Swapping side chains on a helical minibinder against a DUF1934 protein

The target, a bacterial DUF1934 family protein or one domain of it: MENNVNIQTKQVVKQHGNKEKFSHSTQGSWQKRNAEFIRYNEQIDEAQVQVTVKIEDSGVKIIRKGDIKMNLHFVEGEDTITLYEITGGRIPLTVRTHSIIQFVTADGGKLKVHYDLIQDEEKMGTYQYEIIYKEIAK

The starting binder: EEELEFIFDNMSKQELFQALFALFKRLVASFKSSNNSDNDDNNKVFREIQRIFFRLLFRYEYGSGSVTKEEIKELALMILRFRRRQ

The predicted pose of the binder on its target:
Amino acid sequence: MENNVNIQTKQVVKQHGNKEKFSHSTQGSWQKRNAEFIRYNEQIDEAQVQVTVKIEDSGVKIIRKGDIKMNLHFVEGEDTITLYEITGGRIPLTVRTHSIIQFVTADGGKLKVHYDLIQDEEKMGTYQYEIIYKEIAK
Amino acid sequence: EEELEFIFDNMSKQELFQALFALFKRLVASFKSSNNSDNDDNNKVFREIQRIFFRLLFRYEYGSGSVTKEEIKELALMILRFRRRQ
Repeated sequence: MENNVNIQTKQVVKQHGNKEKFSHSTQGSWQKRNAEFIRYNEQIDEAQVQVTVKIEDSGVKIIRKGDIKMNLHFVEGEDTITLYEITGGRIPLTVRTHSIIQFVTADGGKLKVHYDLIQDEEKMGTYQYEIIYKEIAK
Repeated sequence: EEELEFIFDNMSKQELFQALFALFKRLVASFKSSNNSDNDDNNKVFREIQRIFFRLLFRYEYGSGSVTKEEIKELALMILRFRRRQ
């Protein structure tokens, strides 16, 4: 079953003494079957970025399709490899997942992922992705 | 150098970012293979380029309209200048 949801996202980025926050509000869809799928679009500059969040017992995947294609894979307590892809090349990064926290209710949920990005054994920063989704009342 | 700036100025933001991404990828590959970590000055400049690139990358991905063509161009030129000194 697929339901329309209001979506709020927050990114917290900490890099070498700097902290930045990005927030977005939109609408999307929420489907719960074997896994949860949350789908939404973001307007980044002139481009629409299609985002799919897949939540399952084994981990979380976030697929972003915009100017940059990202397929982030989070497994709590493990390192995974992701590829940042754009016309002209791919950059591999290690994703070190510190925690995945999810709360689900009858009409929505909240997911928080806390992770590092590492390139060539150098930590680029520490990141927190948060998404809150809630069914739109009729 | 100034010819490159004119070329960059005529690119769209997306095209310029694609060029930056390609330049950064090649820089990382070159830096790893040459083992330039023994040169403290080169290592410091490389790490600064890395930091700027990833900060700009996140702003490009998540910060609606926060990245300008000038910021992308400046980093691309910084990478090109660093490579020439190698």

The site lay across the target's strands and adjoining loops. It combined a largely hydrophobic surface, including target residues Ile68, Tyr84, Ile86, Ile91, Leu93 and Met124, with acidic residues such as Asp45, Asp67, Asp120 and Glu122. The binder covered it with its second and third helices. All structures and binding effects here were computed, and experiments might show something different. Each mutant was built from the best design so far, the incumbent, and compared with it.

1. Consider valine in place of Phe21 and glutamate in place of Lys25. Predicted affinity was neither raised nor lowered, and the starting design remained the incumbent. The smaller Val21 kept the target's Tyr84, Ile86 and Ile91 but lost its Gly89 and Arg90. Glu25 settled against that vacated stretch, which the lysine had only grazed, and hydrogen-bonded to the backbone of target Arg90. One swap may have made up for the other.

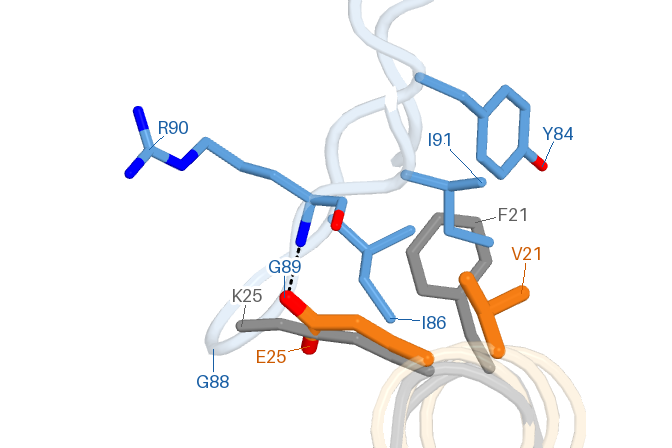
Valine in place of Phe21 and glutamate in place of Lys25 beside target Tyr84, Ile86, Arg90 and Ile91, with old side chains gray, new ones orange and target residues blue. Only one of the repeated predictions is pictured each time, with dashes for its possible hydrogen bonds; the text follows the consensus of the predictions, so the two can differ.

2. A mutant with tyrosine in place of Phe17, leucine in place of Phe54, phenylalanine in place of Leu57 and tryptophan in place of Phe58 was evaluated, and the predicted effect on binding was strongly unfavorable. It could not be placed reliably on the target. All the original residues had made hydrophobic contacts, with Phe54 on the target's Leu93 and Met124 and Phe58 on its Val13, Leu117 and Tyr127. Reshaping so much of this face together may have spoiled the fit.

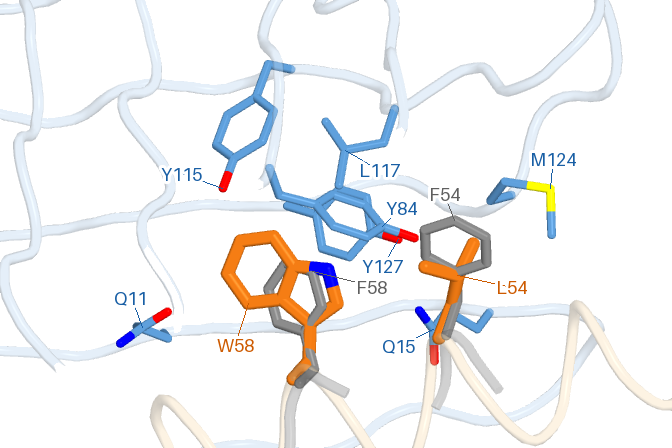
Tryptophan in place of Phe58 and leucine in place of Phe54, near target Leu117, Met124 and Tyr127.

3. The mutant with isoleucine in place of Phe17, valine in place of Phe21, tyrosine in place of Glu61 and proline in place of Ser64 was predicted to be a far worse binder than the incumbent. Its position on the target was uncertain. The swaps shrank both rings that had rested on the target's Ile86, and proline restricted the backbone of a binder loop near target Asp45. Either could have mattered, although Val21 had been tolerated in mutant 1.

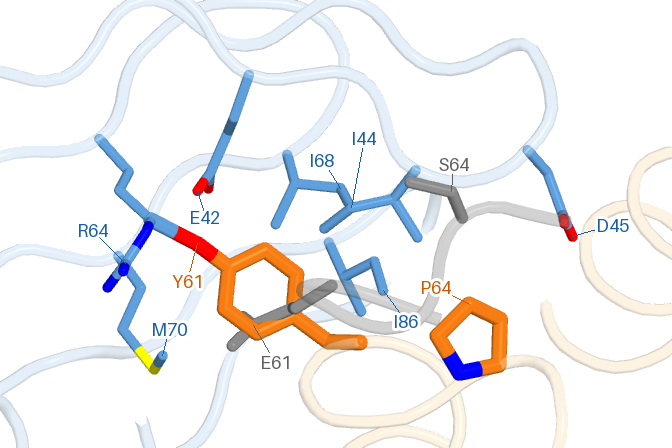
Tyrosine in place of Glu61 and proline in place of Ser64, near target Ile44, Asp45, Arg64 and Met70.

4. The model suggested that arginine in place of Lys13, with valine in place of Phe17, left affinity about where it was. Arg13 kept the salt bridge to the target's Asp45 and extended it to Glu46, as its broad charged tip allows. Val17 still touched target Ile68 but no longer reached Ile86. A large ring at binder position 17 seemed dispensable in this setting.

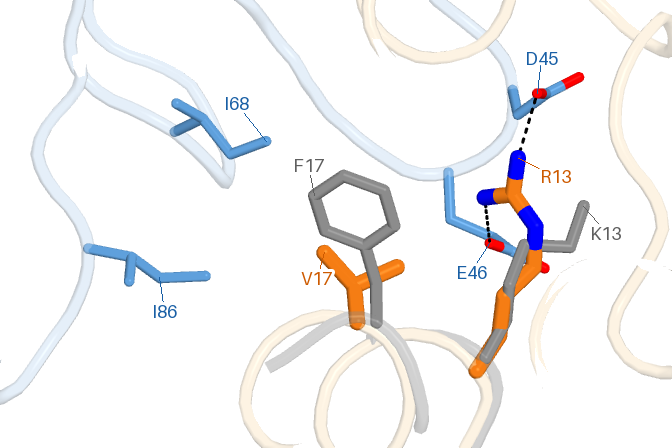
Valine in place of Phe17 and arginine in place of Lys13, with target Asp45, Glu46, Ile68 and Ile86.

5. With valine in place of Phe17, leucine in place of Lys25, glutamate in place of Arg51 and glutamine in place of Glu61, the computed binding outlook was likely neutral. Val17 gave up nearly all the phenylalanine's contact, while Leu25 lay along the target's Gly89 to Ile91. Glu51 added a hydrogen bond to target His16. Gln61 exchanged contacts with target Arg64 and Met70 for a hydrogen bond to target Tyr84. The gains and losses apparently balanced.

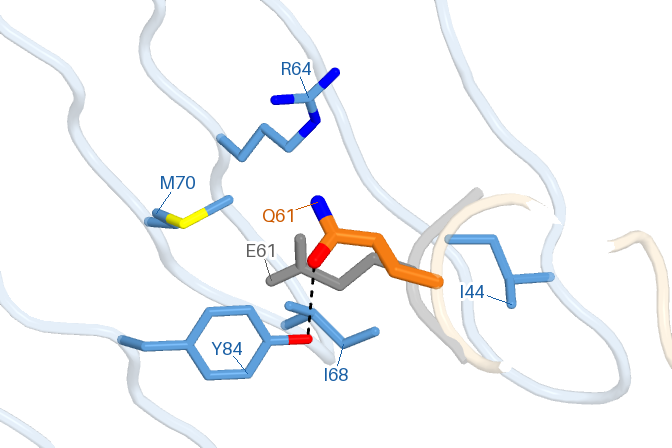
Glutamine in place of Glu61, among target Arg64, Met70 and Tyr84.

6. The predicted consequence of glutamate in place of Phe17, tyrosine in place of Phe54, methionine in place of Arg55 and arginine in place of Gly63 was greatly weakened binding. No dependable arrangement emerged. Arg55 and Gly63 had hardly met the target, whereas Phe17 had lain on its Ile68 and Ile86, and Phe54 on its Leu93 and Met124. Bringing a charge and a hydroxyl to those oily surfaces was plausibly costly, since polar groups need partners when they leave water.

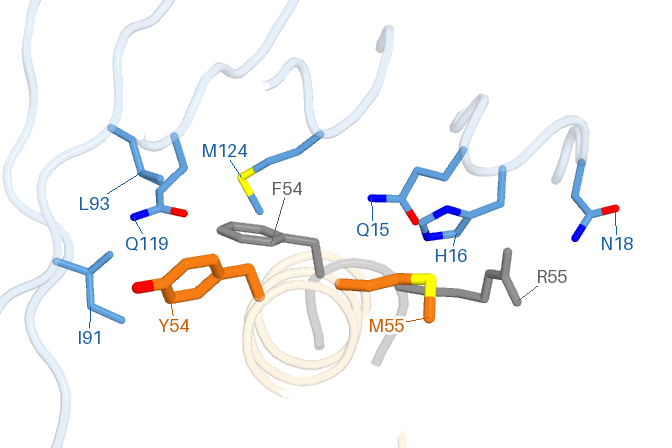
Tyrosine in place of Phe54 and methionine in place of Arg55, near target Gln15, Leu93, Gln119 and Met124.

7. Consider isoleucine in place of Phe17, valine in place of Phe21, tyrosine in place of Phe24 and alanine in place of Phe58. Predicted affinity fell below the incumbent's. Tyr24 kept its packing and added a hydrogen bond to the target's Gln119. However, Ile17 made no lasting contact, Val21 held only target Ile86, and Ala58 lost target Leu117 and Tyr127. The combined loss of packing probably outweighed the new bond.

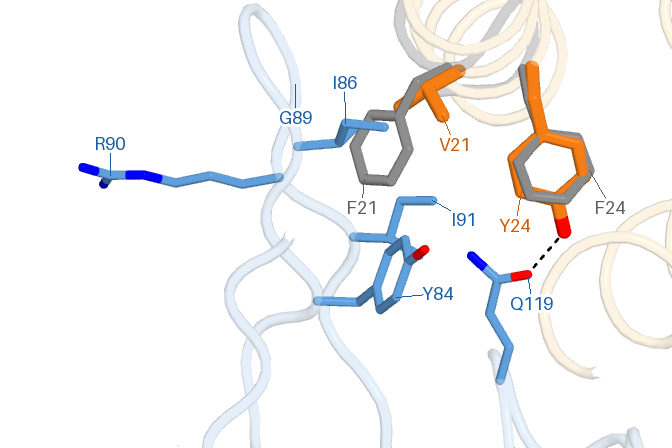
Valine in place of Phe21 and tyrosine in place of Phe24, with target Tyr84, Ile86, Ile91 and Gln119.

8. Lysine in place of Arg47 and valine in place of Phe53 were evaluated together, and the computed call was unfavorable. The binding geometry was left in doubt. Arg47 had formed a salt bridge with the target's Glu122, and Phe53 had rested on its Ile91. Lysine preserved the charge and valine the hydrophobicity, but both are shorter, so reach may have mattered.

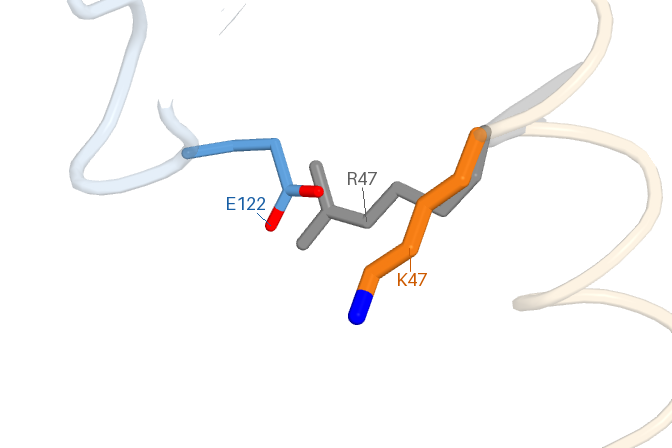
Lysine in place of Arg47, beside target Glu122.

9. The mutant with tyrosine in place of Lys25 and aspartate in place of Tyr62 was expected to bind less well than the incumbent. It found no convincing position on the target. Lys25 had contributed little contact, but Tyr62 had packed against the target's Gln11, Phe22 and Arg64. A short, charged aspartate could hardly cover the same surface, which made it the likelier cause.

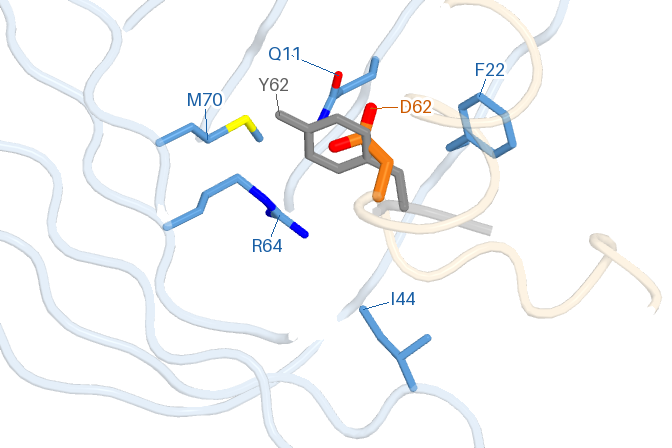
Aspartate in place of Tyr62, near target Gln11, Phe22 and Arg64.

10. The model suggested that tryptophan in place of Gln14, valine in place of Phe21, alanine in place of Phe58 and tyrosine in place of Glu61 left affinity essentially unchanged. Val21 and Ala58 shed packing as in mutant 7. Here, though, Trp14 spread over the target's Glu46, Ala47, Asp67, Ile68 and Ile86, where glutamine had met only Asp67. Tyr61 added packing on target Ile44, Arg64 and Ile68. The new rings probably compensated for those removed.

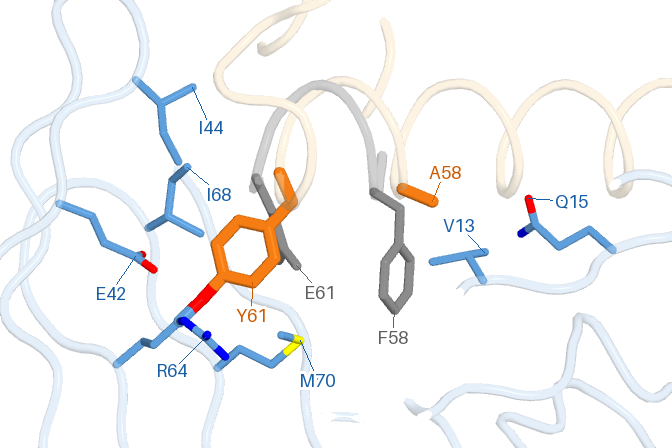
Tyrosine in place of Glu61 and alanine in place of Phe58, with target Val13, Ile44, Arg64 and Ile68.

11. For histidine in place of Glu61 and threonine in place of Tyr62, the predicted binding outlook was likely negative. His61 packed more widely, on the target's Arg64, Ile68, Met70 and Tyr84, but lacked the earlier backbone hydrogen bond to that arginine. Thr62 retained only target Gln11, losing Phe22 and Arg64. Together with mutant 9, this pointed to a preference for a large ring at binder position 62.

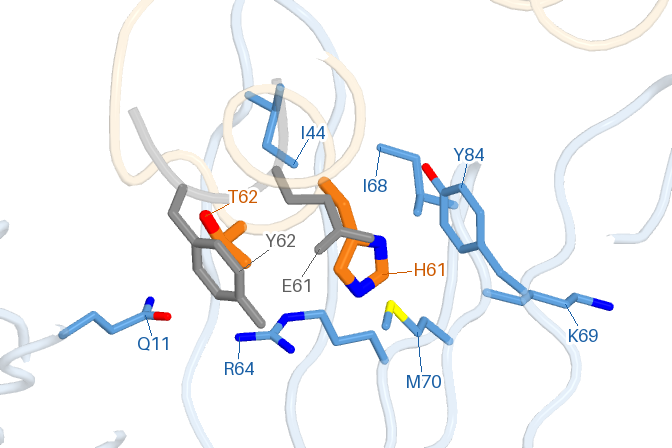
Histidine in place of Glu61 and threonine in place of Tyr62, with target Gln11, Arg64, Met70 and Tyr84.

12. The modelled consequence of glutamate in place of Phe54 and leucine in place of Arg59 was much weaker binding. The complex was too uncertain for new contacts to be read. Glu54 put a charge where a ring had met the target's Leu93 and Met124, and Leu59 removed a positive charge beside target Glu20. Both swaps ran against the local chemistry.

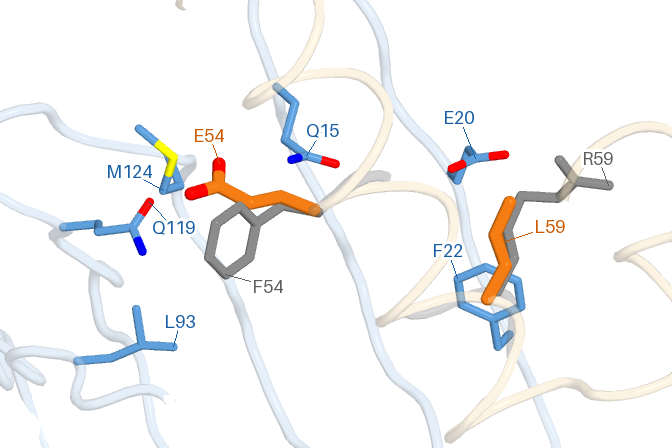
Glutamate in place of Phe54 and leucine in place of Arg59, laid onto the incumbent's pose near target Glu20, Phe22, Leu93 and Met124.

13. Consider isoleucine in place of Lys13 and phenylalanine in place of Arg51. Predicted affinity stayed level with the incumbent's. Ile13 lost the salt bridge to the target's Asp45 and found no replacement. Phe51 kept target His16, added packing on Gln15 and Met124, and made a backbone hydrogen bond to Gln15, perhaps enough to offset the loss.

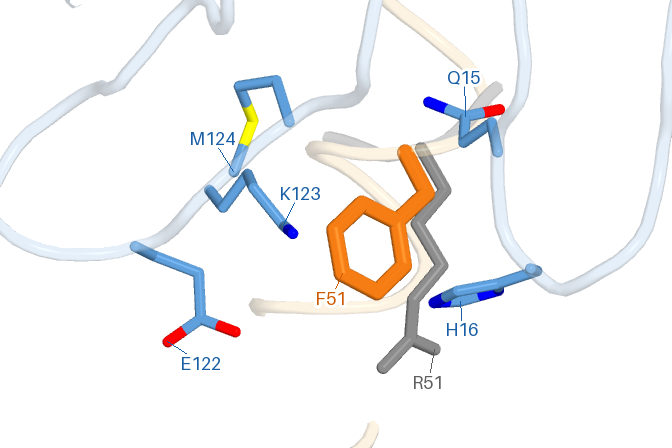
Phenylalanine in place of Arg51, beside target Gln15, His16 and Met124.

14. A mutant with isoleucine in place of Phe21, asparagine in place of Lys32, threonine in place of Arg51 and tryptophan in place of Phe58 was evaluated, and the prediction was unfavorable. It had no trustworthy placement. Asn32 could not preserve the salt bridge to the target's Asp120, and Trp58, also present in mutant 2, may have been too bulky beside target Leu117 and Tyr127. The individual effects could not be separated.

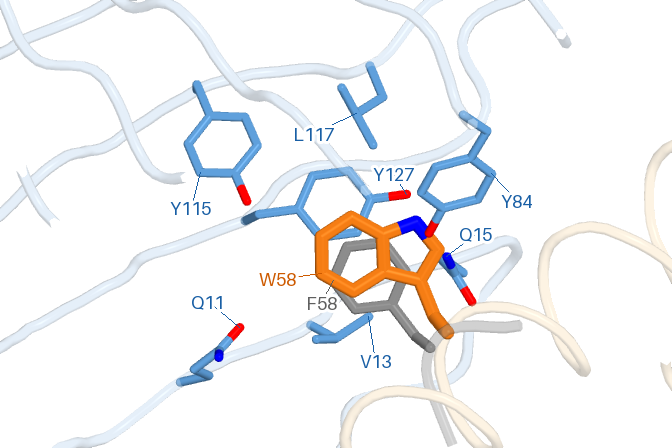
Tryptophan in place of Phe58, near target Val13, Leu117 and Tyr127.

15. The mutant with asparagine in place of Lys13 and methionine in place of Arg59 was predicted to be a poorer binder than the incumbent. Asn13 lost the salt bridge to the target's Asp45. Met59 packed on target Glu20 and Phe22 as arginine had, but without its charge. Mutant 13 had survived losing the same bridge, so the difference may have been a lack of compensation, or the neutral side chain beside target Glu20.

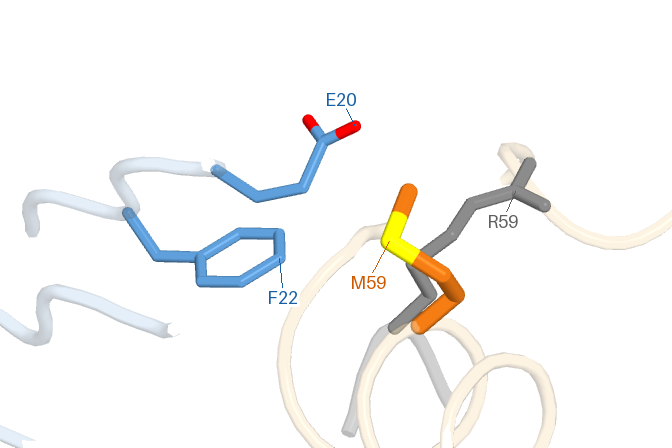
Methionine in place of Arg59, against target Glu20 and Phe22.

16. The model suggested that tyrosine in place of Val28, with tryptophan in place of Phe54, left affinity higher than before. Tyr28 extended from the target's Gln119 to its Asp120. Trp54 kept the phenylalanine's partners, added target Ile91 and hydrogen-bonded to target Gln119. Both larger rings covered more surface, which probably outweighed the loss of the binder's Gln14 bond to target Asp67. This mutant became the incumbent.

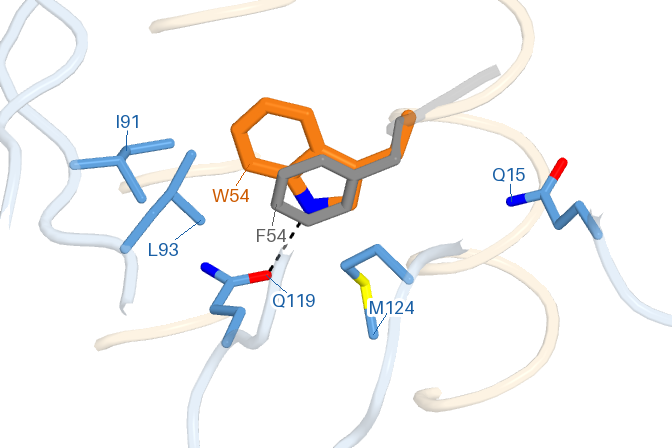
Tryptophan in place of Phe54, among target Ile91, Leu93, Gln119 and Met124.

17. With tyrosine in place of Phe24 and phenylalanine back in place of Trp54, the computed binding outlook was likely positive. Phe54 gave up target Ile91 and the hydrogen bond to target Gln119, but Tyr24 now bonded to that glutamine while still packing on the isoleucine. The binder's Phe53 also regained target Ile91, and its Gln14 regained target Asp67. Tyrosine may have been the better-placed partner for the glutamine. This mutant, still carrying Tyr28, took over as incumbent.

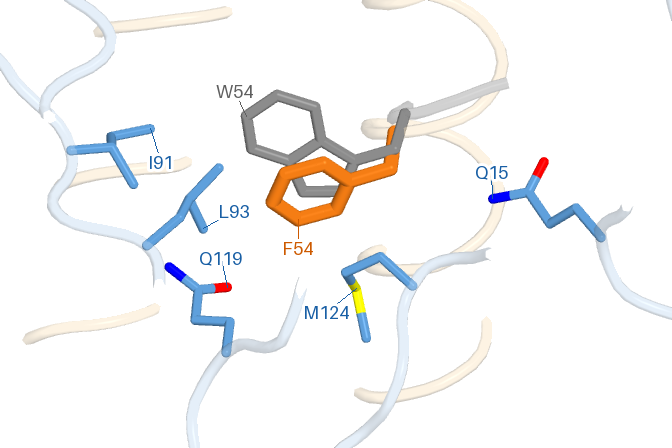
Phenylalanine in place of Trp54, among target Ile91, Leu93, Gln119 and Met124.

18. The predicted consequence of arginine in place of Ser12, tryptophan in place of Gln14, glutamate in place of Lys25 and alanine in place of Arg51 was strengthened binding. Arg12 formed a salt bridge with the target's Glu46, where serine had made no stable contact. Trp14 left target Asp67 to pack on Glu46, Ala47 and Ile68, with a backbone hydrogen bond to Asp45. Glu25 lay along target Gly89 to Ile91, and Ala51 still touched target His16 despite losing arginine's hydrogen bonds. Trp14 and Glu25 had earlier appeared in mutants that shrank Phe21, so keeping that ring may have let their contacts count as gains. All four swaps entered the new incumbent.

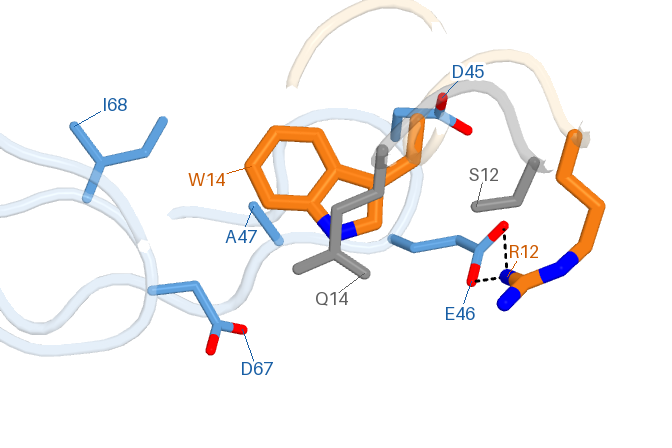
Tryptophan in place of Gln14 and arginine in place of Ser12, with target Asp45, Glu46, Ala47 and Ile68.

19. Consider tryptophan in place of Phe21, tyrosine in place of Lys32, isoleucine in place of Phe53 and methionine in place of Ser64. Predicted affinity was lowered, and the incumbent stood. Despite its size, Trp21 lost the target's Gly89 and Arg90. Tyr32 touched target Asp120 without a salt bridge, and Ile53 fell away from target Ile91. Met64 traded a hydrogen bond to the backbone of target Asp45 for packing on His24 and Ile44, which apparently did not repay these losses.

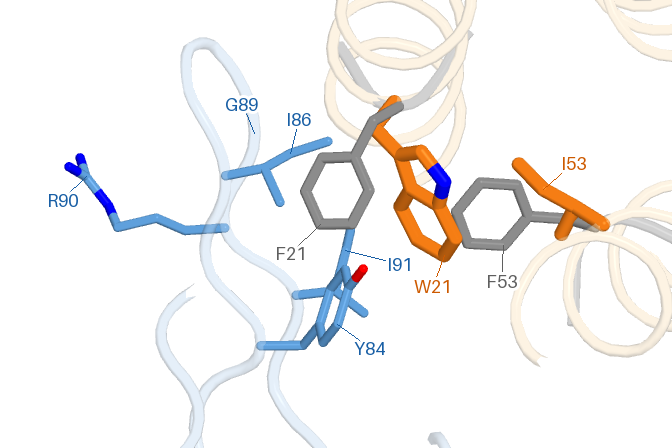
Tryptophan in place of Phe21 and isoleucine in place of Phe53, near target Tyr84, Ile86, Arg90 and Ile91.

The best design was mutant 18, with a confidently modelled interface and far better predicted binding than the start. It carried Tyr28 from mutant 16, Tyr24 from mutant 17, and its own Arg12, Trp14, Glu25 and Ala51.

Its sequence: EEELEFIFDNMRKWELFQALFALYERLYASFKSSNNSDNDDNNKVFREIQAIFFRLLFRYEYGSGSVTKEEIKELALMILRFRRRQ

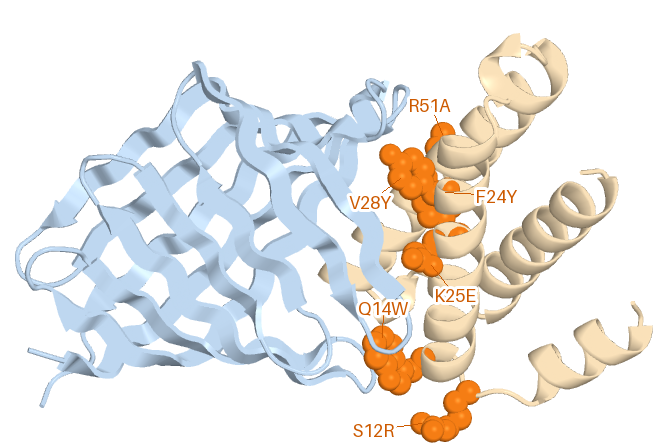
The whole final complex, with the target pale blue, the binder pale orange and side chains that differ from the start as orange spheres.

No swap was tested alone, so what this target wanted had to be inferred from combinations. The predictions favored an aromatic core, with the binder's Phe21 and Phe53 at target Ile91, Phe54 on target Leu93 and Met124, Phe58 on target Leu117 and Tyr127, and Tyr62 on target Phe22. Tryptophan was also accepted at binder position 54. Around this core they favored Trp14 over target Ala47 and Ile68, Tyr24 hydrogen-bonding to target Gln119, and Tyr28 reaching target Asp120. Glu25 fitted along target Gly89 to Ile91, while binder position 51 accepted varied side chains.

At the acidic rim, the predictions favored long, positive side chains, with the binder's Arg12 facing target Glu46, Lys32 and Arg47 facing target Asp120 and Glu122, and Arg59 facing target Glu20. They argued against a negative charge at binder positions 17 and 54, small residues at 53 and 62, tryptophan at 21 or 58, and loss of the positive charge at 32 or 59. Shrinking the rings at 17, 21 or 58 was tolerated only when new contacts formed elsewhere.